The target is the ATP synthase epsilon chain from Planctomycetia.

Target sequence: MSTASTSAPPPKKTLKLLVVTPEKVVLEEVVDFVALPLLDGELGVLPGHQPIVGRLSHGELRLRAGAVSRAYFVDGGFVQVKPGLVTVLTSRSMAASGIDPELAHRDLELAASRPAATLKDRQDKDRILARARALRRLAAKAAQRKSTST

Starting minibinder sequence: SDEALREIIREFLRAVVRQHPGKDPDDPEIAERIERLVSKGMAMHRHGKTLLEILLTVRKAINAALSQ

Predicted starting complex, target first:
């Protein structure tokens, strides 16, 4: 390639993104970039990223496909990165634009009211609270974008 | 690693079981089925199957077993 004169650069490399829940494949799409919430921090994946397996936290999965950026909520699980392929396994995923802010608020209220009498109860409650807060943040972010686009 | 993949497959199958009303992934009979399917998934991995192919296959198998 570097020794040949051409009028166009080679096509950009992409990767296939799969998001899988116990019920279904939620998303199957060719993307340029994926950002994922891992337990130890955010991971950004570009084509050519080294293979990894990581454990997901709760929060925002962001993807870019050309000029389009989209966000999805993910609820724990795992990611596997392979050449050209990112597979996300999560217990729940939904498009950020589809999160009902009132439901997200109610989920947080229910989480906050959970009992914390035992260590296990406290650990469960903390996990559910963290998830509910992440969902509310994403819902608020999505709602804010709607209110500024007229 | 093989241990990371086993954990992924196991936790996926446990999550599928939780979606069936009245089914408990800690029930001994169900837990045994899960472990057999984990082994099947590992065999698929050794034959070059992708994680998606493995998960779809084991999901179909556990759903069929639980619907009886």

All structures and binding effects described here are computed, not measured.

## Trial 1: L51F+L55K

With L51F+L55K, the binder is expected to bind far less tightly than the starting design. Originally, binder Leu51 rests against target Gln80 and Thr87, and binder Leu55 against target Leu89; the mutant has no reliable placement. Burying a charged lysine is a plausible cause, although the bulkier phenylalanine may contribute. The starting design remains the running best.

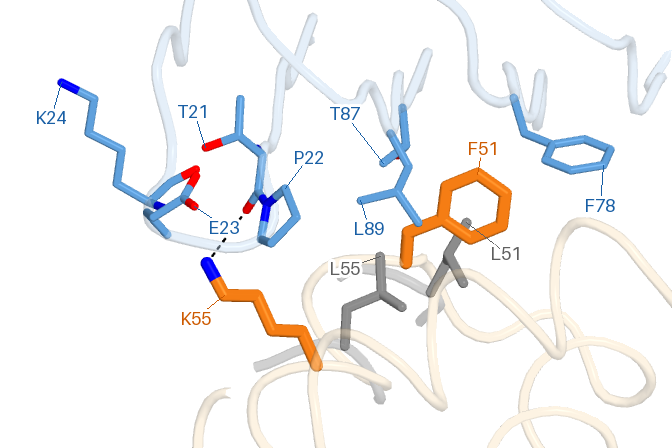
L51F+L55K near target Phe78, Thr87 and Leu89, with old side chains gray, new ones orange and target residues blue. Only one of the repeated predictions is pictured each time, with dashes for its possible hydrogen bonds; the text follows the consensus of the predictions, so the two can differ.

## Trial 2: K60P

The K60P variant is predicted to associate less readily than the running best and is set aside. Neither residue steadily touches the target, but neighbouring binder Arg59 loses its hydrogen bond to the backbone of target Glu23. Proline probably distorts helix 3, disturbing a contact it does not itself make.

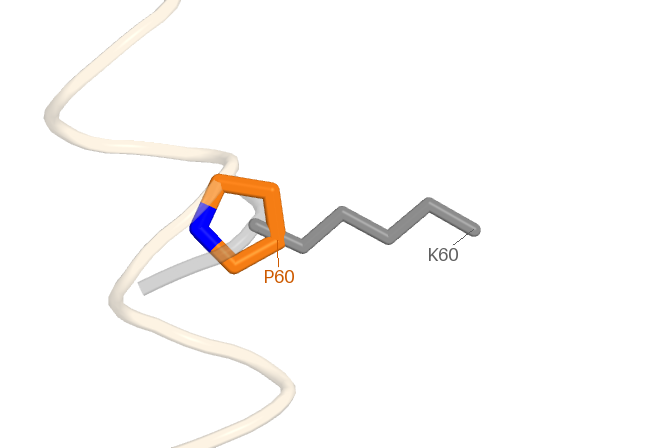
K60P, with no target residue close enough to be drawn.

## Trial 3: Q19V+L55R

With Q19V+L55R applied, predicted binding is greatly reduced, and the pair is dropped. Binder Gln19 lies against target Pro22 and Glu23, hydrogen bonding to the latter, whereas the mutant finds no dependable binding mode. Valine cannot make that bond, and arginine brings charge toward the nonpolar target Leu89. Either could be responsible.

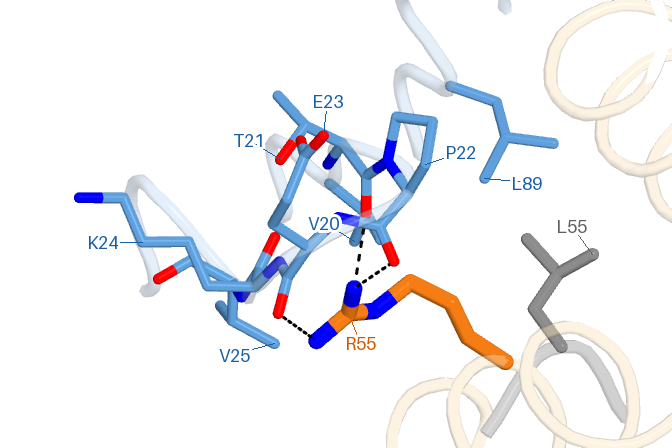
L55R near target Val20, Pro22 and Leu89.

## Trial 4: L55P

Binding is modelled for L55P, which hurts it severely. The leucine's contact with target Leu89 gives way to an uncertain complex, so leucine stays. Proline offers less nonpolar reach and lacks the backbone amide hydrogen that a helix needs, and both may matter.

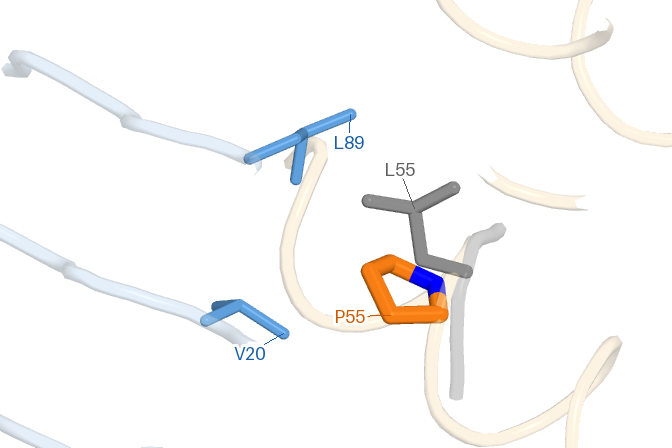
L55P beside target Val20 and Leu89.

## Trial 5: F12I

The F12I mutant looks like a long step backward in predicted binding. Binder Phe12, on helix 1, touches target Pro22 and Leu89, but with isoleucine no convincing complex emerges. The smaller, branched side chain presumably cannot span the same surface, and the ring is retained.

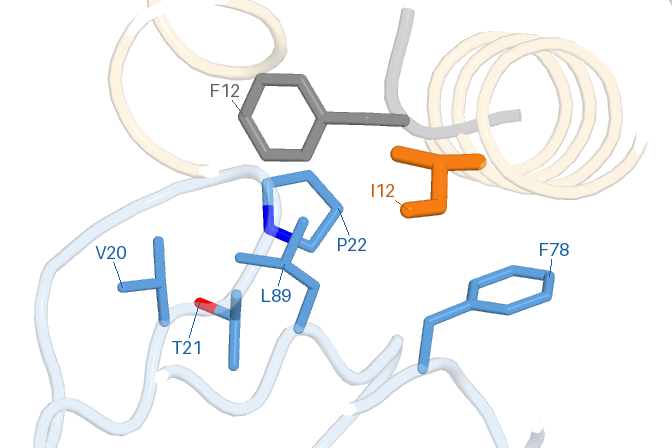
F12I near target Pro22, Phe78 and Leu89.

## Trial 6: E11F

With E11F, the binder is expected to bind much more tightly. On binder helix 1, Glu11 touches only target Phe78, while the new phenylalanine covers target Gly77, Phe78 and Leu89. Glycine leaves the backbone accessible and the other two are hydrophobic, so a flat ring likely suits this patch better than a carboxylate. This variant becomes the running best.

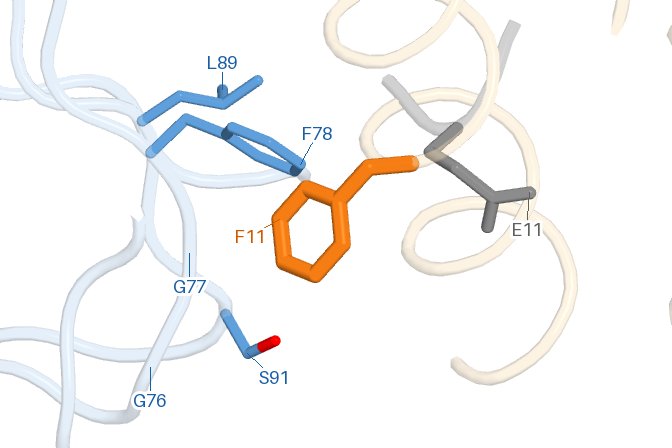
E11F beside target Gly77, Phe78 and Leu89.

## Trial 7: F11L

The F11L variant is predicted to associate far less readily than the running best. Without the ring over target Gly77, Phe78 and Leu89, the binder cannot be placed with confidence. Hydrophobicity alone seems insufficient here, and binder Phe11 stays.

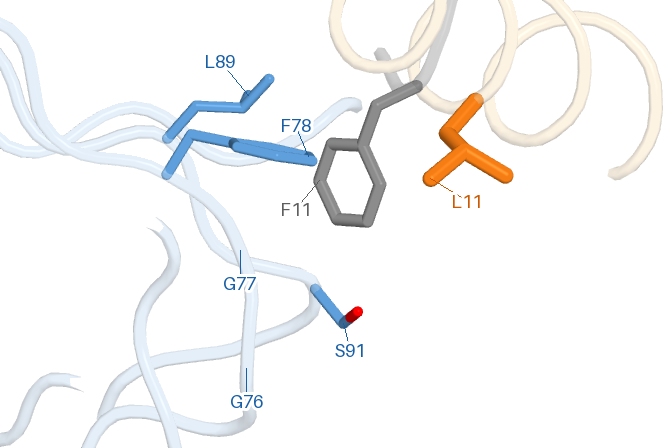
F11L beside target Gly77, Phe78 and Leu89.

## Trial 8: Q19D

With Q19D applied, modelled binding is sharply reduced. Binder Gln19 contacts target Pro22 and hydrogen bonds to target Glu23; aspartate gives up both and sets a negative charge near that glutamate. Repulsion probably compounds the lost contacts, and glutamine is kept.

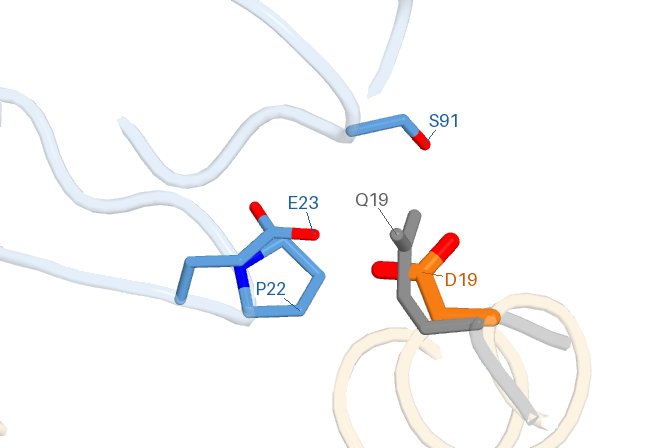
Q19D near target Pro22, Glu23 and Ser91.

## Trial 9: V16L+L51E

Binding is computed for V16L+L51E, which hurts it badly, and neither mutation is kept. Binder Val16 meets target Pro22, and binder Leu51 meets target Gln80 and Thr87, but the mutant's position is unresolved. Crowding at the proline and the cost of stripping water from glutamate are both possible explanations.

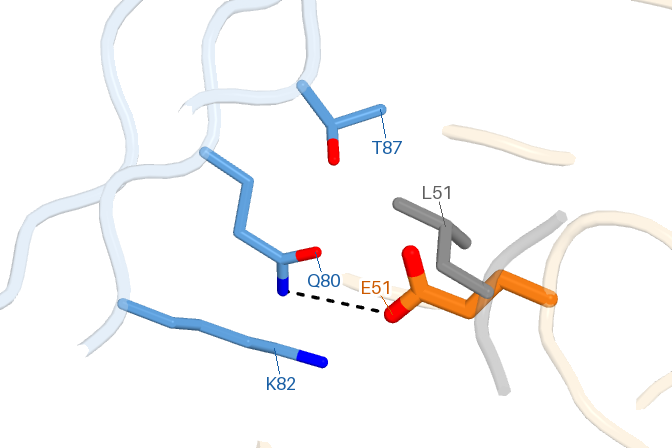
L51E near target Gln80, Lys82 and Thr87.

## Trial 10: L55G

The L55G mutant looks like a major setback for predicted affinity and is discarded. Glycine removes the side chain that meets target Leu89, and no well-defined complex remains. A gap in the interface and a more flexible helix 3 are likely costs.

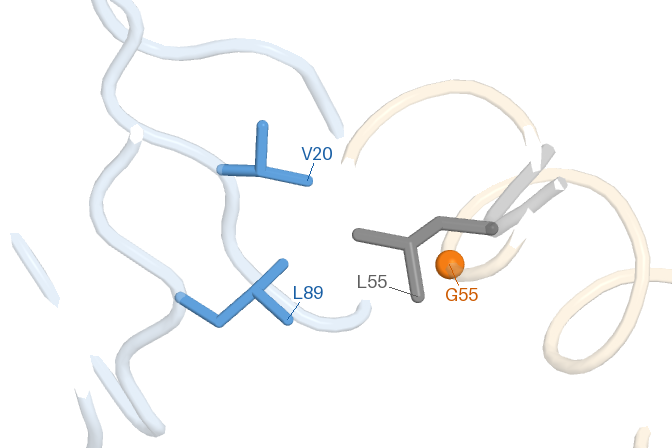
L55G beside target Val20 and Leu89.

## Trial 11: A15G+S39D

With A15G+S39D, the binder is expected to bind more tightly. Binder Ala15 only grazes target Pro22 and Ser91, and glycine grazes the proline alone. Binder position 39, on helix 2, makes no lasting target contact before or after. The contacts do not explain the gain, and neither mutation can be credited separately. Both enter the running best.

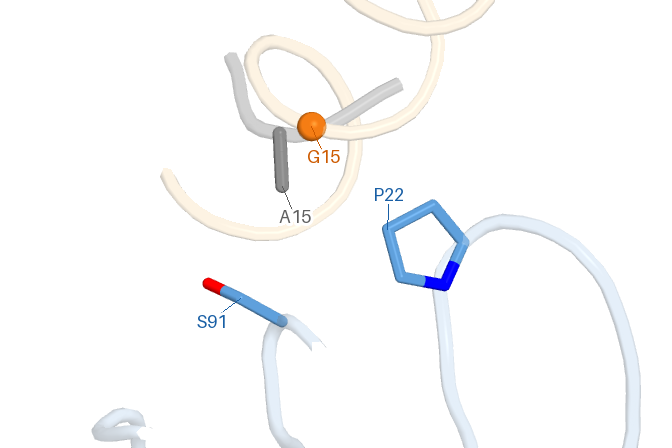
A15G near target Pro22 and Ser91.

## Trial 12: I8Y

The I8Y variant is modelled as associating much less readily than the running best and is rejected. Binder Ile8, on helix 1, leans on target Phe78, whereas tyrosine yields no trustworthy arrangement. Its rigid ring may be too large for the space, or its hydroxyl may lack a partner.

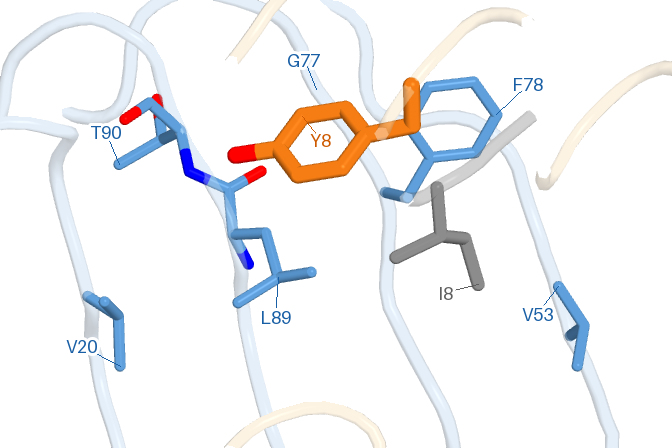
I8Y among target Val53, Phe78 and Leu89.

## Trial 13: L51F+L55F

With L51F+L55F applied, computed binding is strongly reduced, so both leucines stay. Binder position 51 exchanges target Thr87 for Gln80, and binder position 55 still touches target Leu89. However, binder Leu52 loses target Leu18, which suggests that one or both rings shift helix 3 on the target's strands.

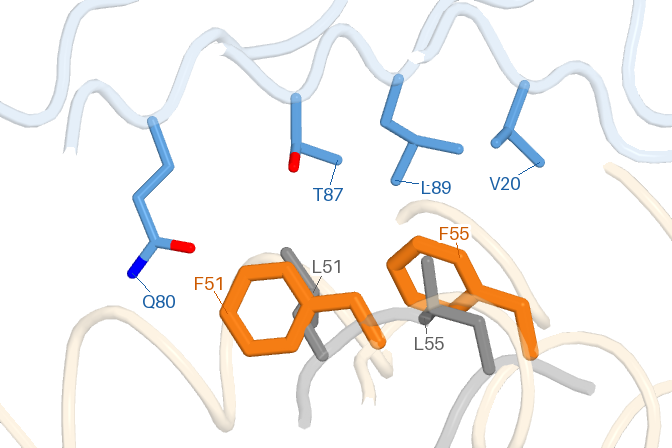
L51F+L55F near target Gln80, Thr87 and Leu89.

## Trial 14: I8M

Binding is modelled for I8M, which helps it. At this stage binder Ile8 touches only target Phe78, while methionine also reaches target Val53, Gln80 and Leu89. Its flexible, unbranched chain probably follows a contour that isoleucine underfills and tyrosine fits poorly. The mutation joins the running best.

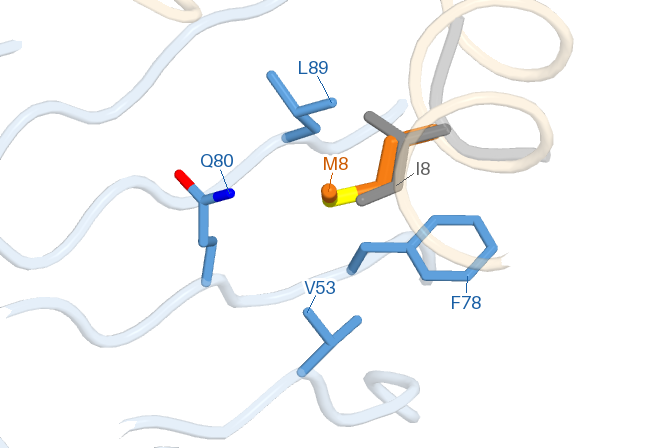
I8M among target Val53, Phe78, Gln80 and Leu89.

## Trial 15: Q19R

The Q19R mutant looks about even with the running best in predicted binding and is not adopted. Binder Gln19 now simply rests against target Glu23. Arginine adds a salt bridge to that residue, contact with target Pro22 and a hydrogen bond to the backbone of target Ser91. The cost of desolvating and ordering a long charged side chain may cancel these gains.

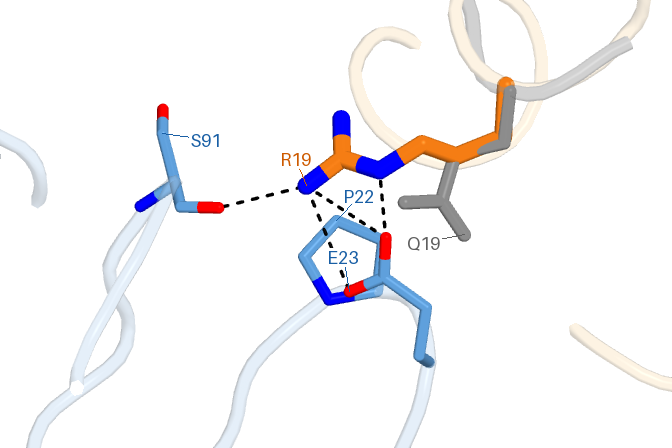
Q19R near target Pro22, Glu23 and Ser91.

## Trial 16: L55W

With L55W, the binder is expected to bind far less tightly, and leucine is retained. Tryptophan meets target Val20 and Pro22 instead of Leu89. Meanwhile, binder Met8 loses target Val53, and binder Phe11 loses target Leu89 and Thr90. Extra bulk on helix 3 appears to unseat helix 1.

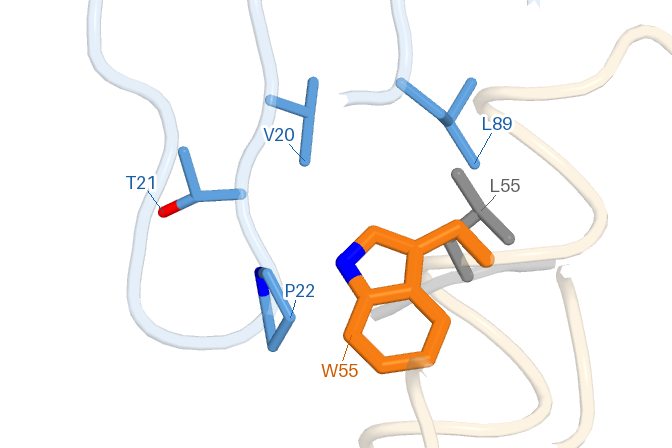
L55W near target Val20, Pro22 and Leu89.

## Trial 17: F11L

The F11L variant, now made alongside A15G+S39D and I8M, is predicted to associate less readily than the running best. Leucine keeps the ring's contacts with target Gly77 and Phe78 but loses target Leu89 and Thr90. The penalty is milder than in trial 7, perhaps because the intervening mutations support the interface, but phenylalanine again stays.

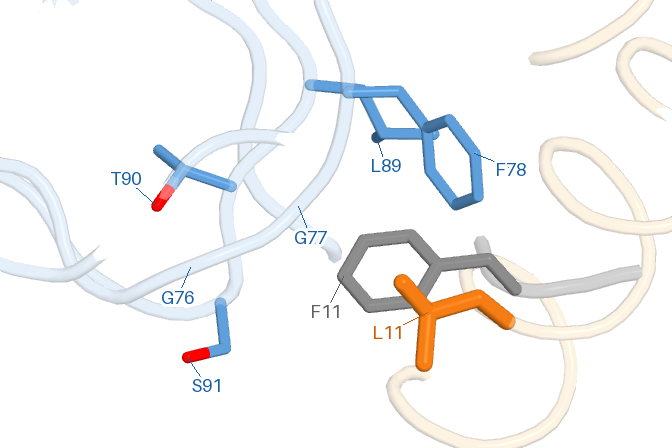
F11L near target Gly77, Phe78, Leu89 and Thr90.

## The final design

The best design overall carries I8M+E11F+A15G+S39D. It is predicted to bind far better than the starting design, through a confidently modelled interface.

Final sequence: SDEALREMIRFFLRGVVRQHPGKDPDDPEIAERIERLVDKGMAMHRHGKTLLEILLTVRKAINAALSQ

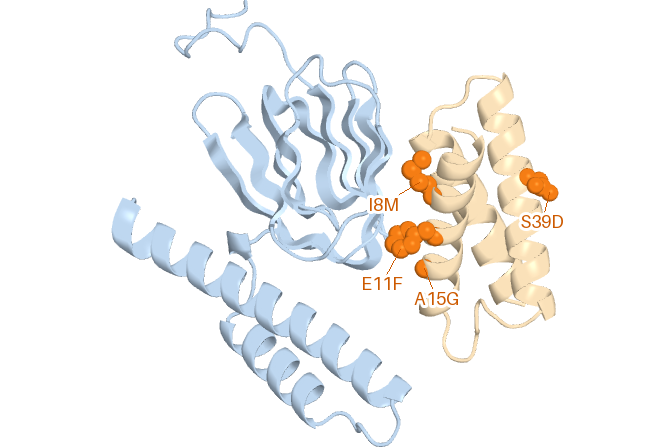
The final complex, with the target pale blue, the binder pale orange and the side chains that differ from the start as orange spheres.

## What the target asks of a binder

The predictions favor closely fitted nonpolar side chains over the strands bearing target Phe78 and Leu89. On binder helix 1, this means an aromatic ring at position 11, the source of the largest gain, a flexible methionine at 8 and phenylalanine at 12. On helix 3 they favor leucine at 55, where every variant with a charged, aromatic or helix-breaking replacement fares much worse. Binder Leu51 also stays, although it is never mutated alone.

Around this core, binder Ala4, Val16 and Leu52 meet target Val53, Pro22 and Leu18, respectively. Binder Glu7 forms a salt bridge with target Arg55, and binder Arg59 hydrogen bonds to the backbone of target Pro22 and Glu23. None of these is tested individually. At binder position 19, glutamine and arginine serve about equally.

The predictions disfavor negative charge beside target Glu23, proline in binder helix 3, large rings at binder positions 8 and 55, and smaller aliphatic substitutes for the rings at 11 and 12.